A site made mostly of β-strands poses an awkward chemical problem. Side chains with different needs sit close together on the sheet, and a partner must cover the nonpolar ones while compensating any polar group that it strips of water. The site considered here, on a thioesterase from Aliidongia, mixed hydrophobic, hydroxyl-bearing and charged residues across its strands and adjoining loops.

The target sequence was: MTEKLAVITPHPSAFNEAVGLRLVDWIEGRATVELDVTGDHLNRSGYVHGGVLMTLIDVACGYAGTWSPTAEGARLCVTLDLTTSFVAPACGGRLTTVATVTGGGRKIYFARAEVRDEAGQLLAMGQGSFRYR

The starting design was a helical minibinder of 87 residues: SEDLKEELREAIEEAVDVIMELIEAADDDGDDDEEERKQIRRALLQNYRQYFRRFLKAQNEDEDNYKKVIAQLKQQVAVRRAALRNQ

Predicted complex (target, then binder):
Amino acid sequence: MTEKLAVITPHPSAFNEAVGLRLVDWIEGRATVELDVTGDHLNRSGYVHGGVLMTLIDVACGYAGTWSPTAEGARLCVTLDLTTSFVAPACGGRLTTVATVTGGGRKIYFARAEVRDEAGQLLAMGQGSFRYR
Amino acid sequence: SEDLKEELREAIEEAVDVIMELIEAADDDGDDDEEERKQIRRALLQNYRQYFRRFLKAQNEDEDNYKKVIAQLKQQVAVRRAALRNQ
Repeated sequence: MTEKLAVITPHPSAFNEAVGLRLVDWIEGRATVELDVTGDHLNRSGYVHGGVLMTLIDVACGYAGTWSPTAEGARLCVTLDLTTSFVAPACGGRLTTVATVTGGGRKIYFARAEVRDEAGQLLAMGQGSFRYR
Repeated sequence: SEDLKEELREAIEEAVDVIMELIEAADDDGDDDEEERKQIRRALLQNYRQYFRRFLKAQNEDEDNYKKVIAQLKQQVAVRRAALRNQ
């Protein structure tokens, strides 16, 4: 049975709030982030901006490796490397990003993430290396 | 083709080695745990191999996408090595 922490997070960054990112599930090694697409997320062609998809991936991967059962054990991280690949365009609706830790050591961890639309279609995928602070 | 798959494998290995260099450069701790380093490299290599396999499969394993991925990895290596020399 997967242990679920109530959505108790470090204070969301001003950046995450400005973009509209919501952490909706957070357990050890895994995080789910949602975004309800608005016009502010679109490029000139009417598709979700690639940078928004990259941000979803980066933020979800950051959460995935920094879960703690207590606020006192909460950790911070910095992104060392992020690789993002775009699979299909999106122009609206709710985007869901699931990130999982895929390895690491005491000082660093690796995570991957996938961004999907409401139909479950893969829109973007990514992975990165993160250093604990 | 088999040649492109081997070229991709080699490009991934080189990209992973550069990421390992970045990780080690950021670590001023001086920890000599060589077994941990090997485990980290193996996990990162496996992760990169799985990642590009999934991406290329989602793109119908088109040879043009193989070539683009290989070129991106090689450019990534070159840029990162230049940055490491300047830092």

All structures and outcomes described here were computed, and none was confirmed by experiment. At each step, a script mutated the working design, meaning the best design found so far, and the variant was compared with it.

In the starting model, binder helix 2 supplied most of the interface. Its I40 and L44 lay against target F110, its N47 and Y48 formed hydrogen bonds to the sheet, and its Y51 and F55 met target M125. Binder I23, in helix 1, rested on target I108 and F110, while an acidic binder loop paired with target R106 and K107.

Step 1 combined E36->N and Y51->E in helix 2, and in terms of predicted binding it was neither a gain nor a loss. Position 36 gave up only a glancing contact with target G105 and R106. Y51 had lain across target T83, M125, G126 and Q127, hydrogen-bonding to the S85 side chain and the S85 and M125 backbones. Glutamate still touched M125 and Q127, bonded to the G126 backbone and formed a salt bridge with target R112. These polar contacts may have offset the loss of the ring. Elsewhere, binder R54 left target E114 for R112, and binder I23 lost target F110. Neither mutation was kept.

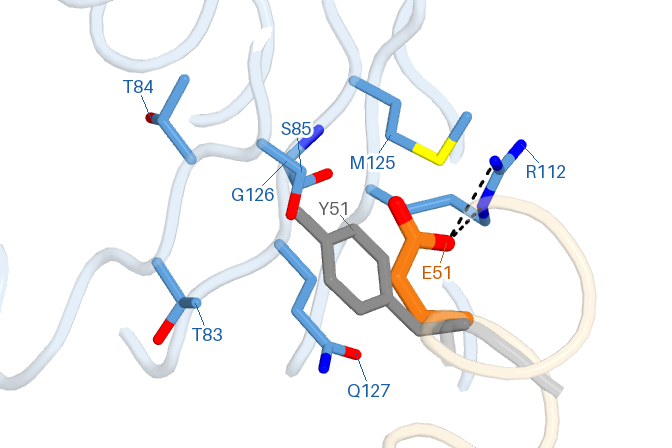
Y51->E is shown with the old side chain in gray, the new one in orange, and target residues including S85, R112, M125 and G126 in blue. Only one of the repeated predictions is pictured each time, with dashes for its possible hydrogen bonds; a bond that most other predictions lack is treated as absent in the text.

Under Y51->N and R80->K, in step 2, predicted binding was impaired. Asparagine was too small to cover the tyrosine's patch, and R80, in helix 3, had formed a salt bridge with target D81. The variant could not be placed reliably on the target, and the effects of the two mutations could not be separated.

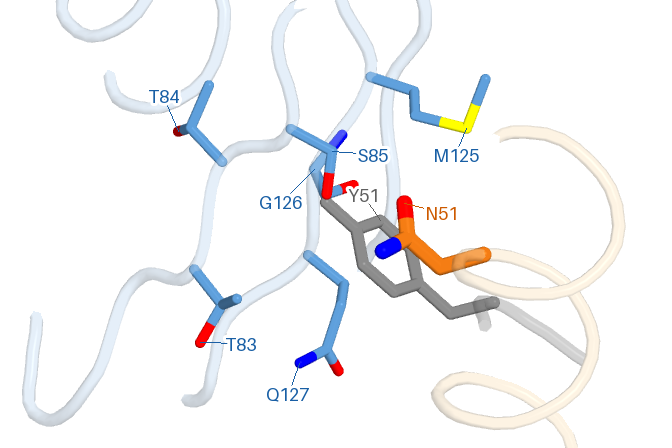
Y51->N is shown with target T83, S85, M125 and Q127.

Step 3 introduced I19->N and N47->L, which together reduced modelled binding. I19, in helix 1, had only brushed target D81 and S129, whereas N47 had hydrogen-bonded to the side chain and backbone of target T102. A leucine side chain cannot form such bonds, which offered one explanation, but no dependable model of the complex emerged and the polar replacement at 19 might also have mattered.

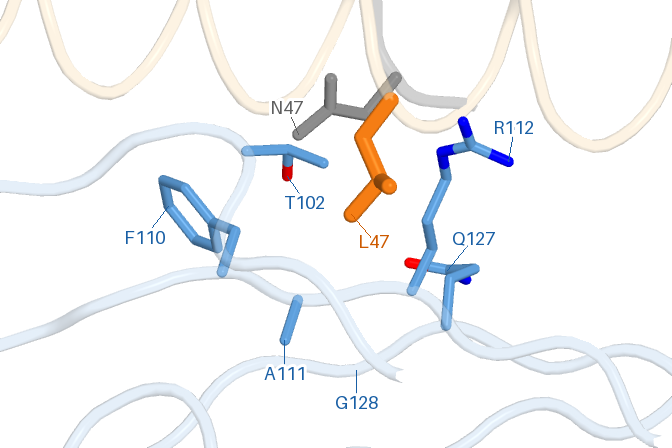
N47->L is shown with target T102, F110, R112 and Q127.

In step 4, Y51->D alone was a setback for predicted binding. The tyrosine's contacts from target T83 to Q127 gave way to an uncertain binding arrangement. Because glutamate had been tolerated in step 1, negative charge alone seemed an unlikely cause. Aspartate, shorter by a methylene group, perhaps could not reach target R112 or G126, although the accompanying mutation in step 1 made the comparison imperfect.

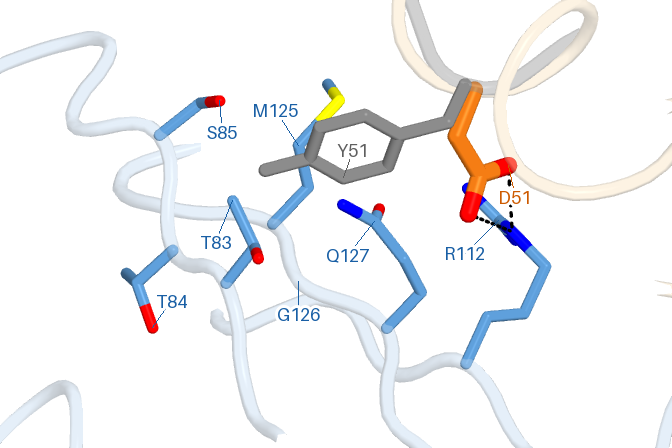
Y51->D is shown with target S85, R112, M125 and G126.

With Q39->R and I40->F, in step 5, computed binding improved. Both lay in helix 2. Q39 had made no consistent contact, but arginine hydrogen-bonded to the backbone of target G104. I40 had touched only target F110, while phenylalanine also covered G104 and G105. Glycines leave the backbone exposed, which plausibly suited both a flat ring and a long hydrogen-bond donor, though neither mutation could be credited alone. Binder N47 lost its bond to the target T102 backbone but kept the one to the side chain. This variant became the working design.

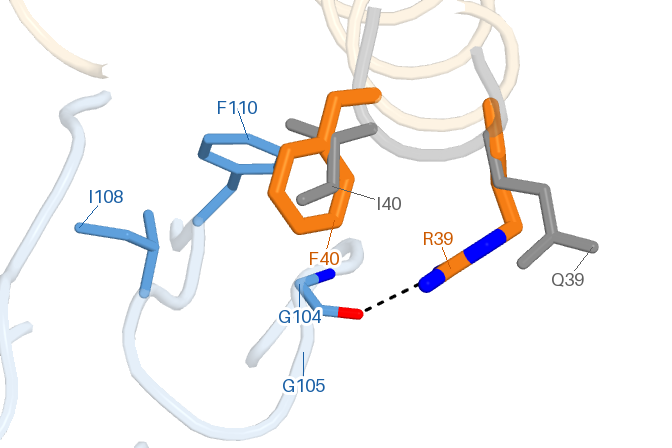
Q39->R and I40->F are shown with target G104, G105, I108 and F110.

Step 6 paired F52->L with A58->E, and this greatly reduced predicted binding. These helix 2 residues had only skimmed the target, F52 at T83 and S85, and A58 at V87 and L122. Such light contacts did not explain so large a loss, and the variant had no reliable placement. F52 may have supported the binder's fold, or a carboxylate may have been unwelcome beside nonpolar V87 and L122.

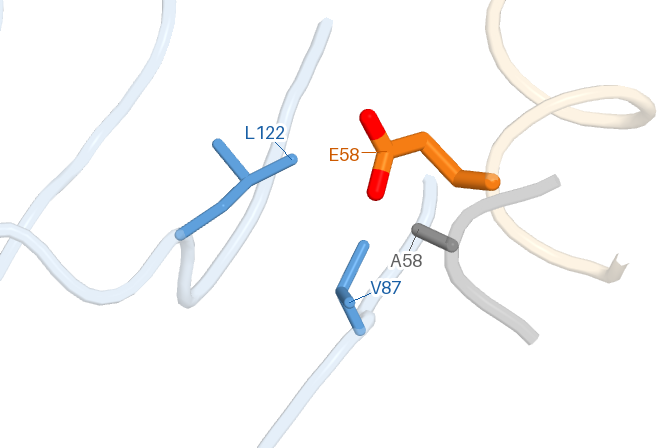
A58->E is shown with target V87 and L122.

In step 7, R39->Q with N47->Q was a move backward in modelled binding. The reversion removed the arginine that had reached target G104, and the other mutation lengthened the amide that had bonded to target T102. Hydrogen bonds depend closely on distance and angle, so either change could have been responsible; the complex was too uncertain to say.

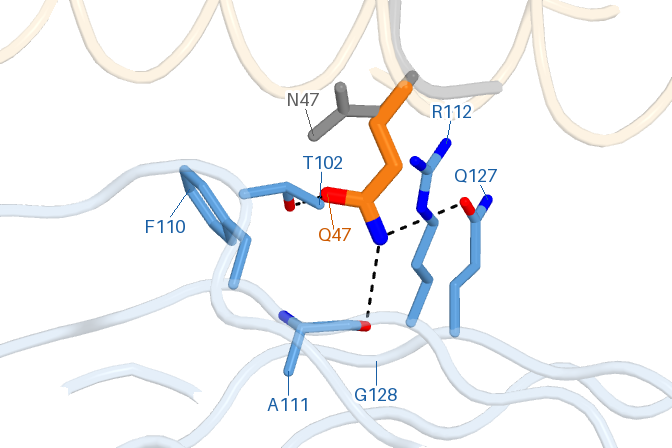
N47->Q is shown with target T102, F110, R112 and Q127.

Under Y48->P, in step 8, predicted binding was severely impaired. The tyrosine had hydrogen-bonded to target D81 and T83 and leaned against T83 and Q127. Proline offered neither its reach nor its hydroxyl and, lacking a backbone NH, probably also disturbed the middle of helix 2. No trustworthy complex was obtained.

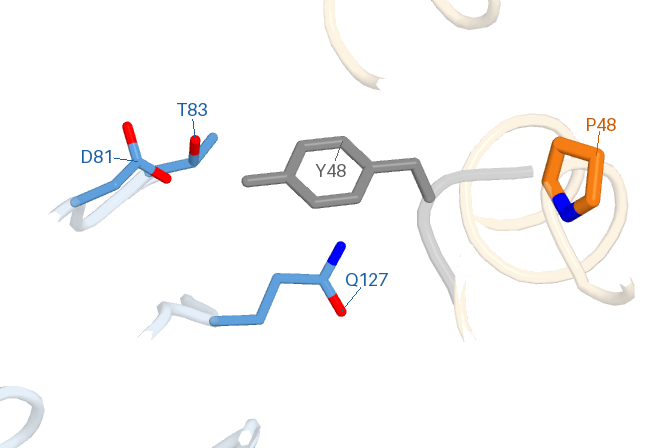
Y48->P, with the variant laid onto the earlier design's pose, is shown with target D81, T83 and Q127.

The variant of step 9, carrying Y51->L and F55->K, sharply lowered computed binding. F55 had covered target S85, V87 and M125, one helical turn from Y51, so both rings around M125 were removed at once. The binder no longer took up a well-defined position, and this step alone could not apportion the loss.

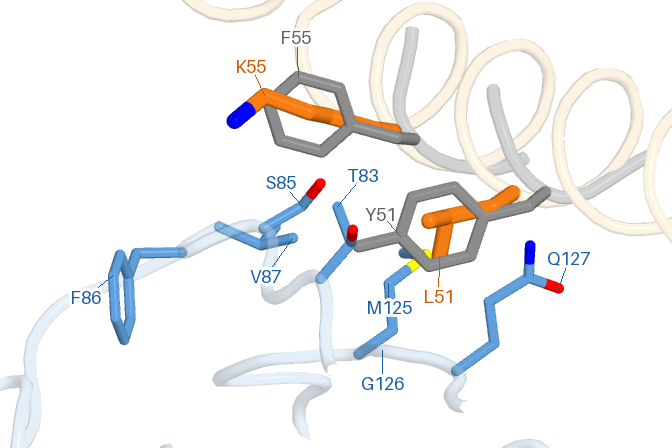
Y51->L and F55->K are shown with target T83, S85, V87, M125 and Q127.

In step 10, L73->A was a large improvement in predicted binding. Neither leucine nor alanine at this helix 3 position made sustained contact with the target, so the contacts did not explain the gain. A small, helix-favoring residue might have let the binder's helices settle together differently, but that remained conjecture. A73 joined R39 and F40 in the working design.

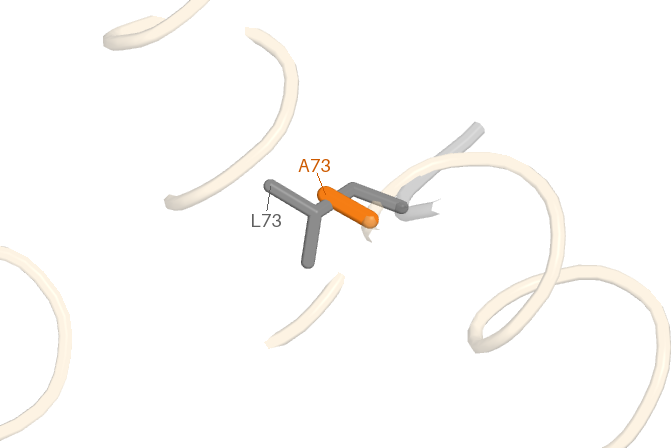
L73->A is shown, with no target residue close enough to be drawn.

With Y51->L alone, in step 11, modelled binding was badly impaired. The tyrosine's packing and its hydrogen bonds to target S85 and M125 were replaced by no clear arrangement. This mutation was thus damaging even without its partner from step 9. Hydrophobicity alone appeared insufficient here: tyrosine and glutamate, the residues that had been tolerated, both combined length with a polar tip.

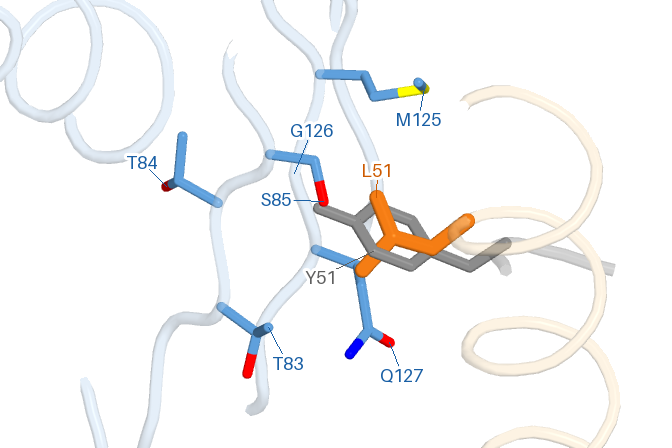
Y51->L is shown with target T83, S85, M125 and G126.

Step 12, A43->G, cut predicted binding steeply. The alanine methyl group had grazed target F110, and glycine made no lasting contact. The loss seemed too large for that contact alone. Since glycine makes helices more flexible, it may also have loosened helix 2 between F40 and L44, which both rested on the same target ring.

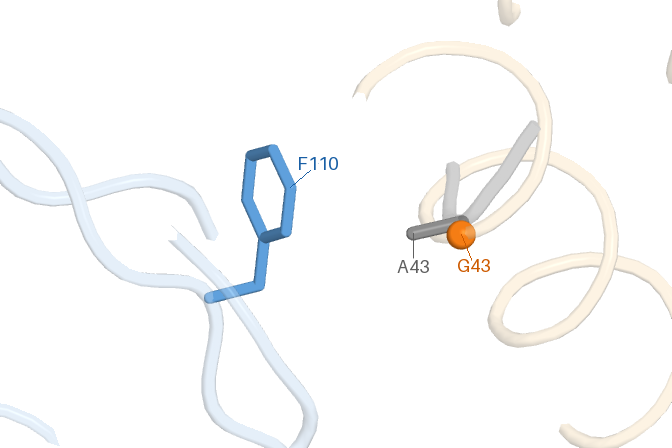
A43->G is shown with target F110.

In step 13, F55->K alone was a large loss for computed binding. Phenylalanine had covered target S85, V87 and M125, whereas the lysine variant could not be positioned with confidence. A flexible, charged chain was presumably a poor match for this largely nonpolar patch. Each mutation from step 9 had now proved costly by itself in the models.

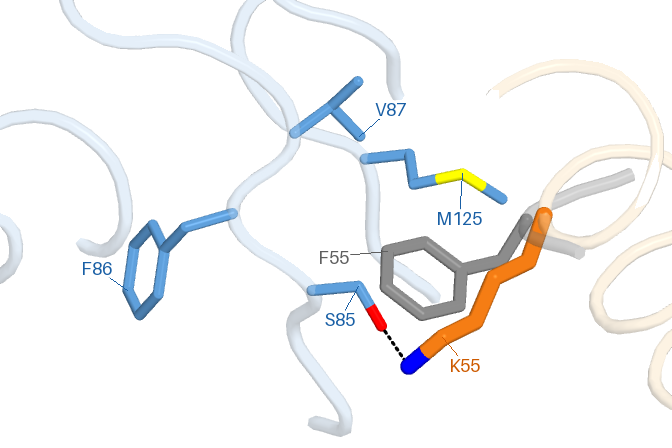
F55->K is shown with target S85, F86, V87 and M125.

Under A26->L, in step 14, predicted binding was strongly impaired. A26, near the end of helix 1, had nestled against target L80 while its backbone hydrogen-bonded to target R131. Leucine kept the L80 contact but lost the backbone bond, and R131 formed a salt bridge with binder D27 instead. The extra bulk probably prevented the close approach that alanine had allowed.

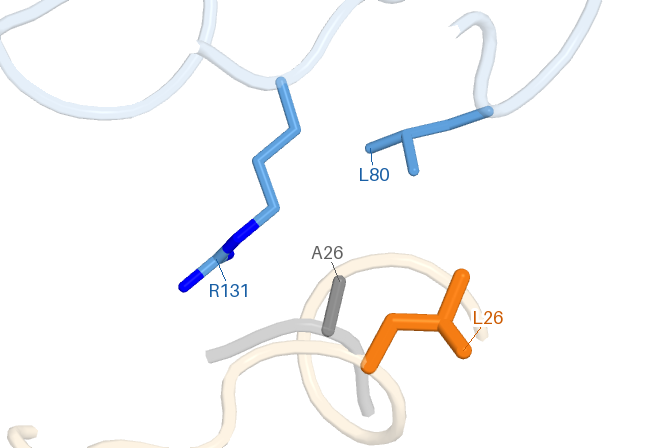
A26->L is shown with target L80 and R131.

The Q76->K variant of step 15 improved modelled binding. From helix 3, glutamine had touched and hydrogen-bonded to target T83. Lysine retained the hydrogen bond, lay against target D81 and formed a salt bridge with it, while binder R80 lost its own bridge to D81. Position 76 was apparently the better place for that partner, since one side chain could serve both the carboxylate and the hydroxyl. A close approach of like charges, binder R54 and target R116, also disappeared. K76 entered the working design.

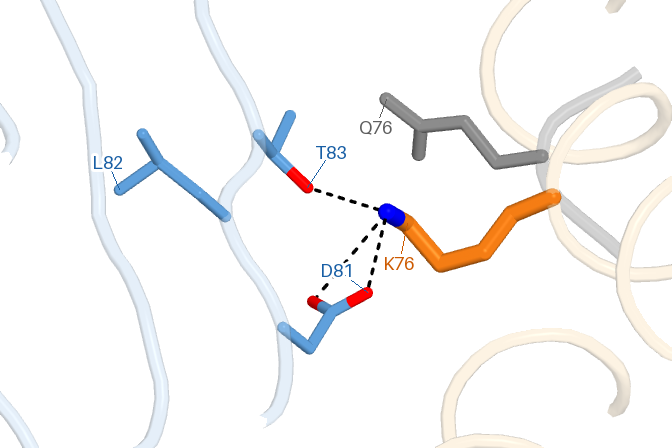
Q76->K is shown with target D81, L82 and T83.

In step 16, I23->F with Y51->I was a major setback for predicted binding. I23 had fitted against target I108 and F110, where a larger ring might have been crowded. Isoleucine at 51, like leucine, could not reproduce the tyrosine's hydrogen bonds to target S85 and M125. With no reliable complex and neither mutation tested alone, their shares remained unknown.

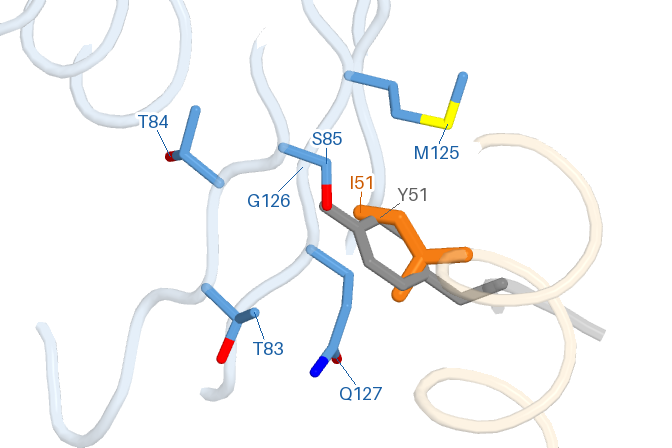
Y51->I is shown with target T83, S85, M125 and Q127.

With R85->A, in step 17, computed binding was preserved. This position in binder helix 3 had no persistent target contact before or after, consistent with a side chain that contributed little to the interface. The working design retained its arginine.

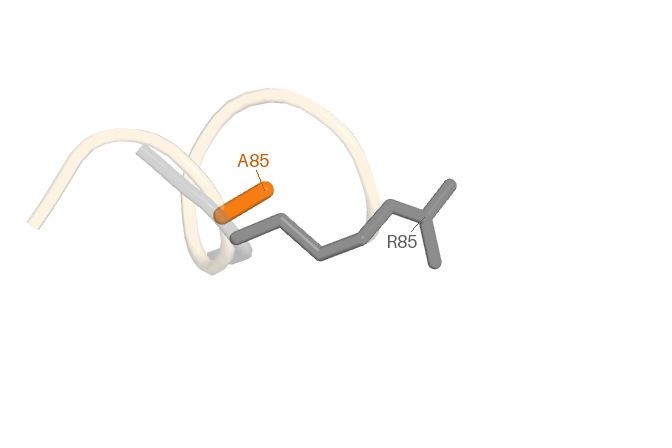
R85->A is shown, with no target residue near enough to be drawn.

Step 18, K76->E, greatly reduced predicted binding. The salt bridge to target D81 and the hydrogen bond to target T83 were lost, leaving only a faint touch on T83. Binder R80 regained its bridge to D81, but binder Y48 lost its hydrogen bond there, and the backbone of binder N47 lost one to target Q127. Repulsion between E76 and D81 probably unsettled the surrounding polar network.

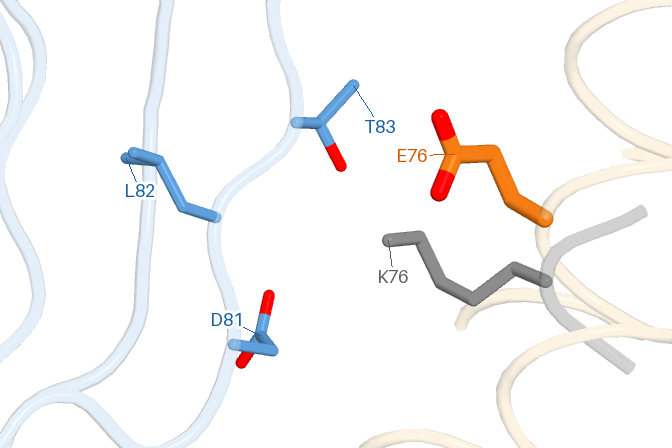
K76->E is shown with target D81, L82 and T83.

In step 19, I19->D with Y51->L fell far behind the working design in modelled binding. I19 had by then come to rest against target D81, so aspartate risked another repulsion between carboxylates. However, the variant's position on the target was unresolved, and Y51->L had already caused a large loss alone, so no separate cost could be assigned to I19->D.

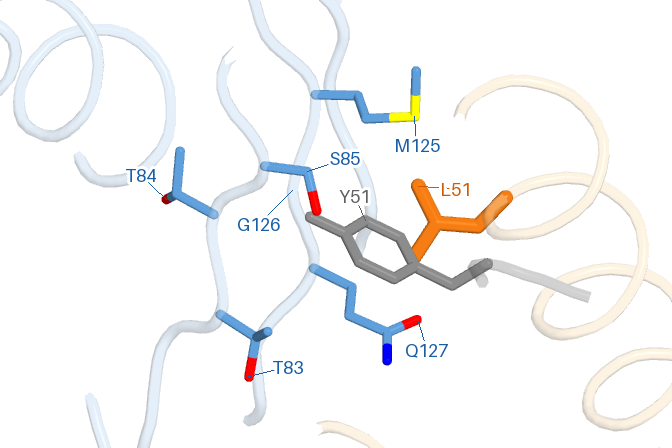
Y51->L is shown with target T83, S85, M125 and Q127.

The best design overall carried Q39->R, I40->F, L73->A and Q76->K. It had a confidently modelled interface and was predicted to bind far better than the starting design.

Its sequence was: SEDLKEELREAIEEAVDVIMELIEAADDDGDDDEEERKRFRRALLQNYRQYFRRFLKAQNEDEDNYKKVIAQAKQKVAVRRAALRNQ

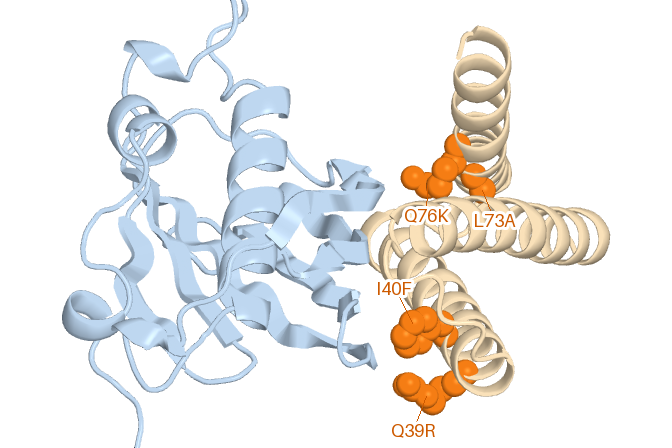
The whole final complex is shown with the target in pale blue, the binder in pale orange, and the side chains that differ from the start as orange spheres.

For this target, the predictions favored an intact helix 2 that presented aromatic side chains to the sheet. Binder Y48 and Y51 combined packing with hydrogen bonds around target D81, T83, S85 and M125, and binder F55 covered target V87 and M125. Around target I108 and F110, the favored design placed nonpolar I23, F40, A43 and L44, flanked by hydrogen bonds from binder R39 to target G104 and from binder N47 to target T102; R39 and F40 had brought their gain as a pair. The models also preferred a positive charge at binder 76 beside target D81, and alanine over leucine at binder 26 and 73. They argued against proline at binder 48, glycine at 43, lysine at 55, an acid at 76, and short polar or purely aliphatic side chains at 51.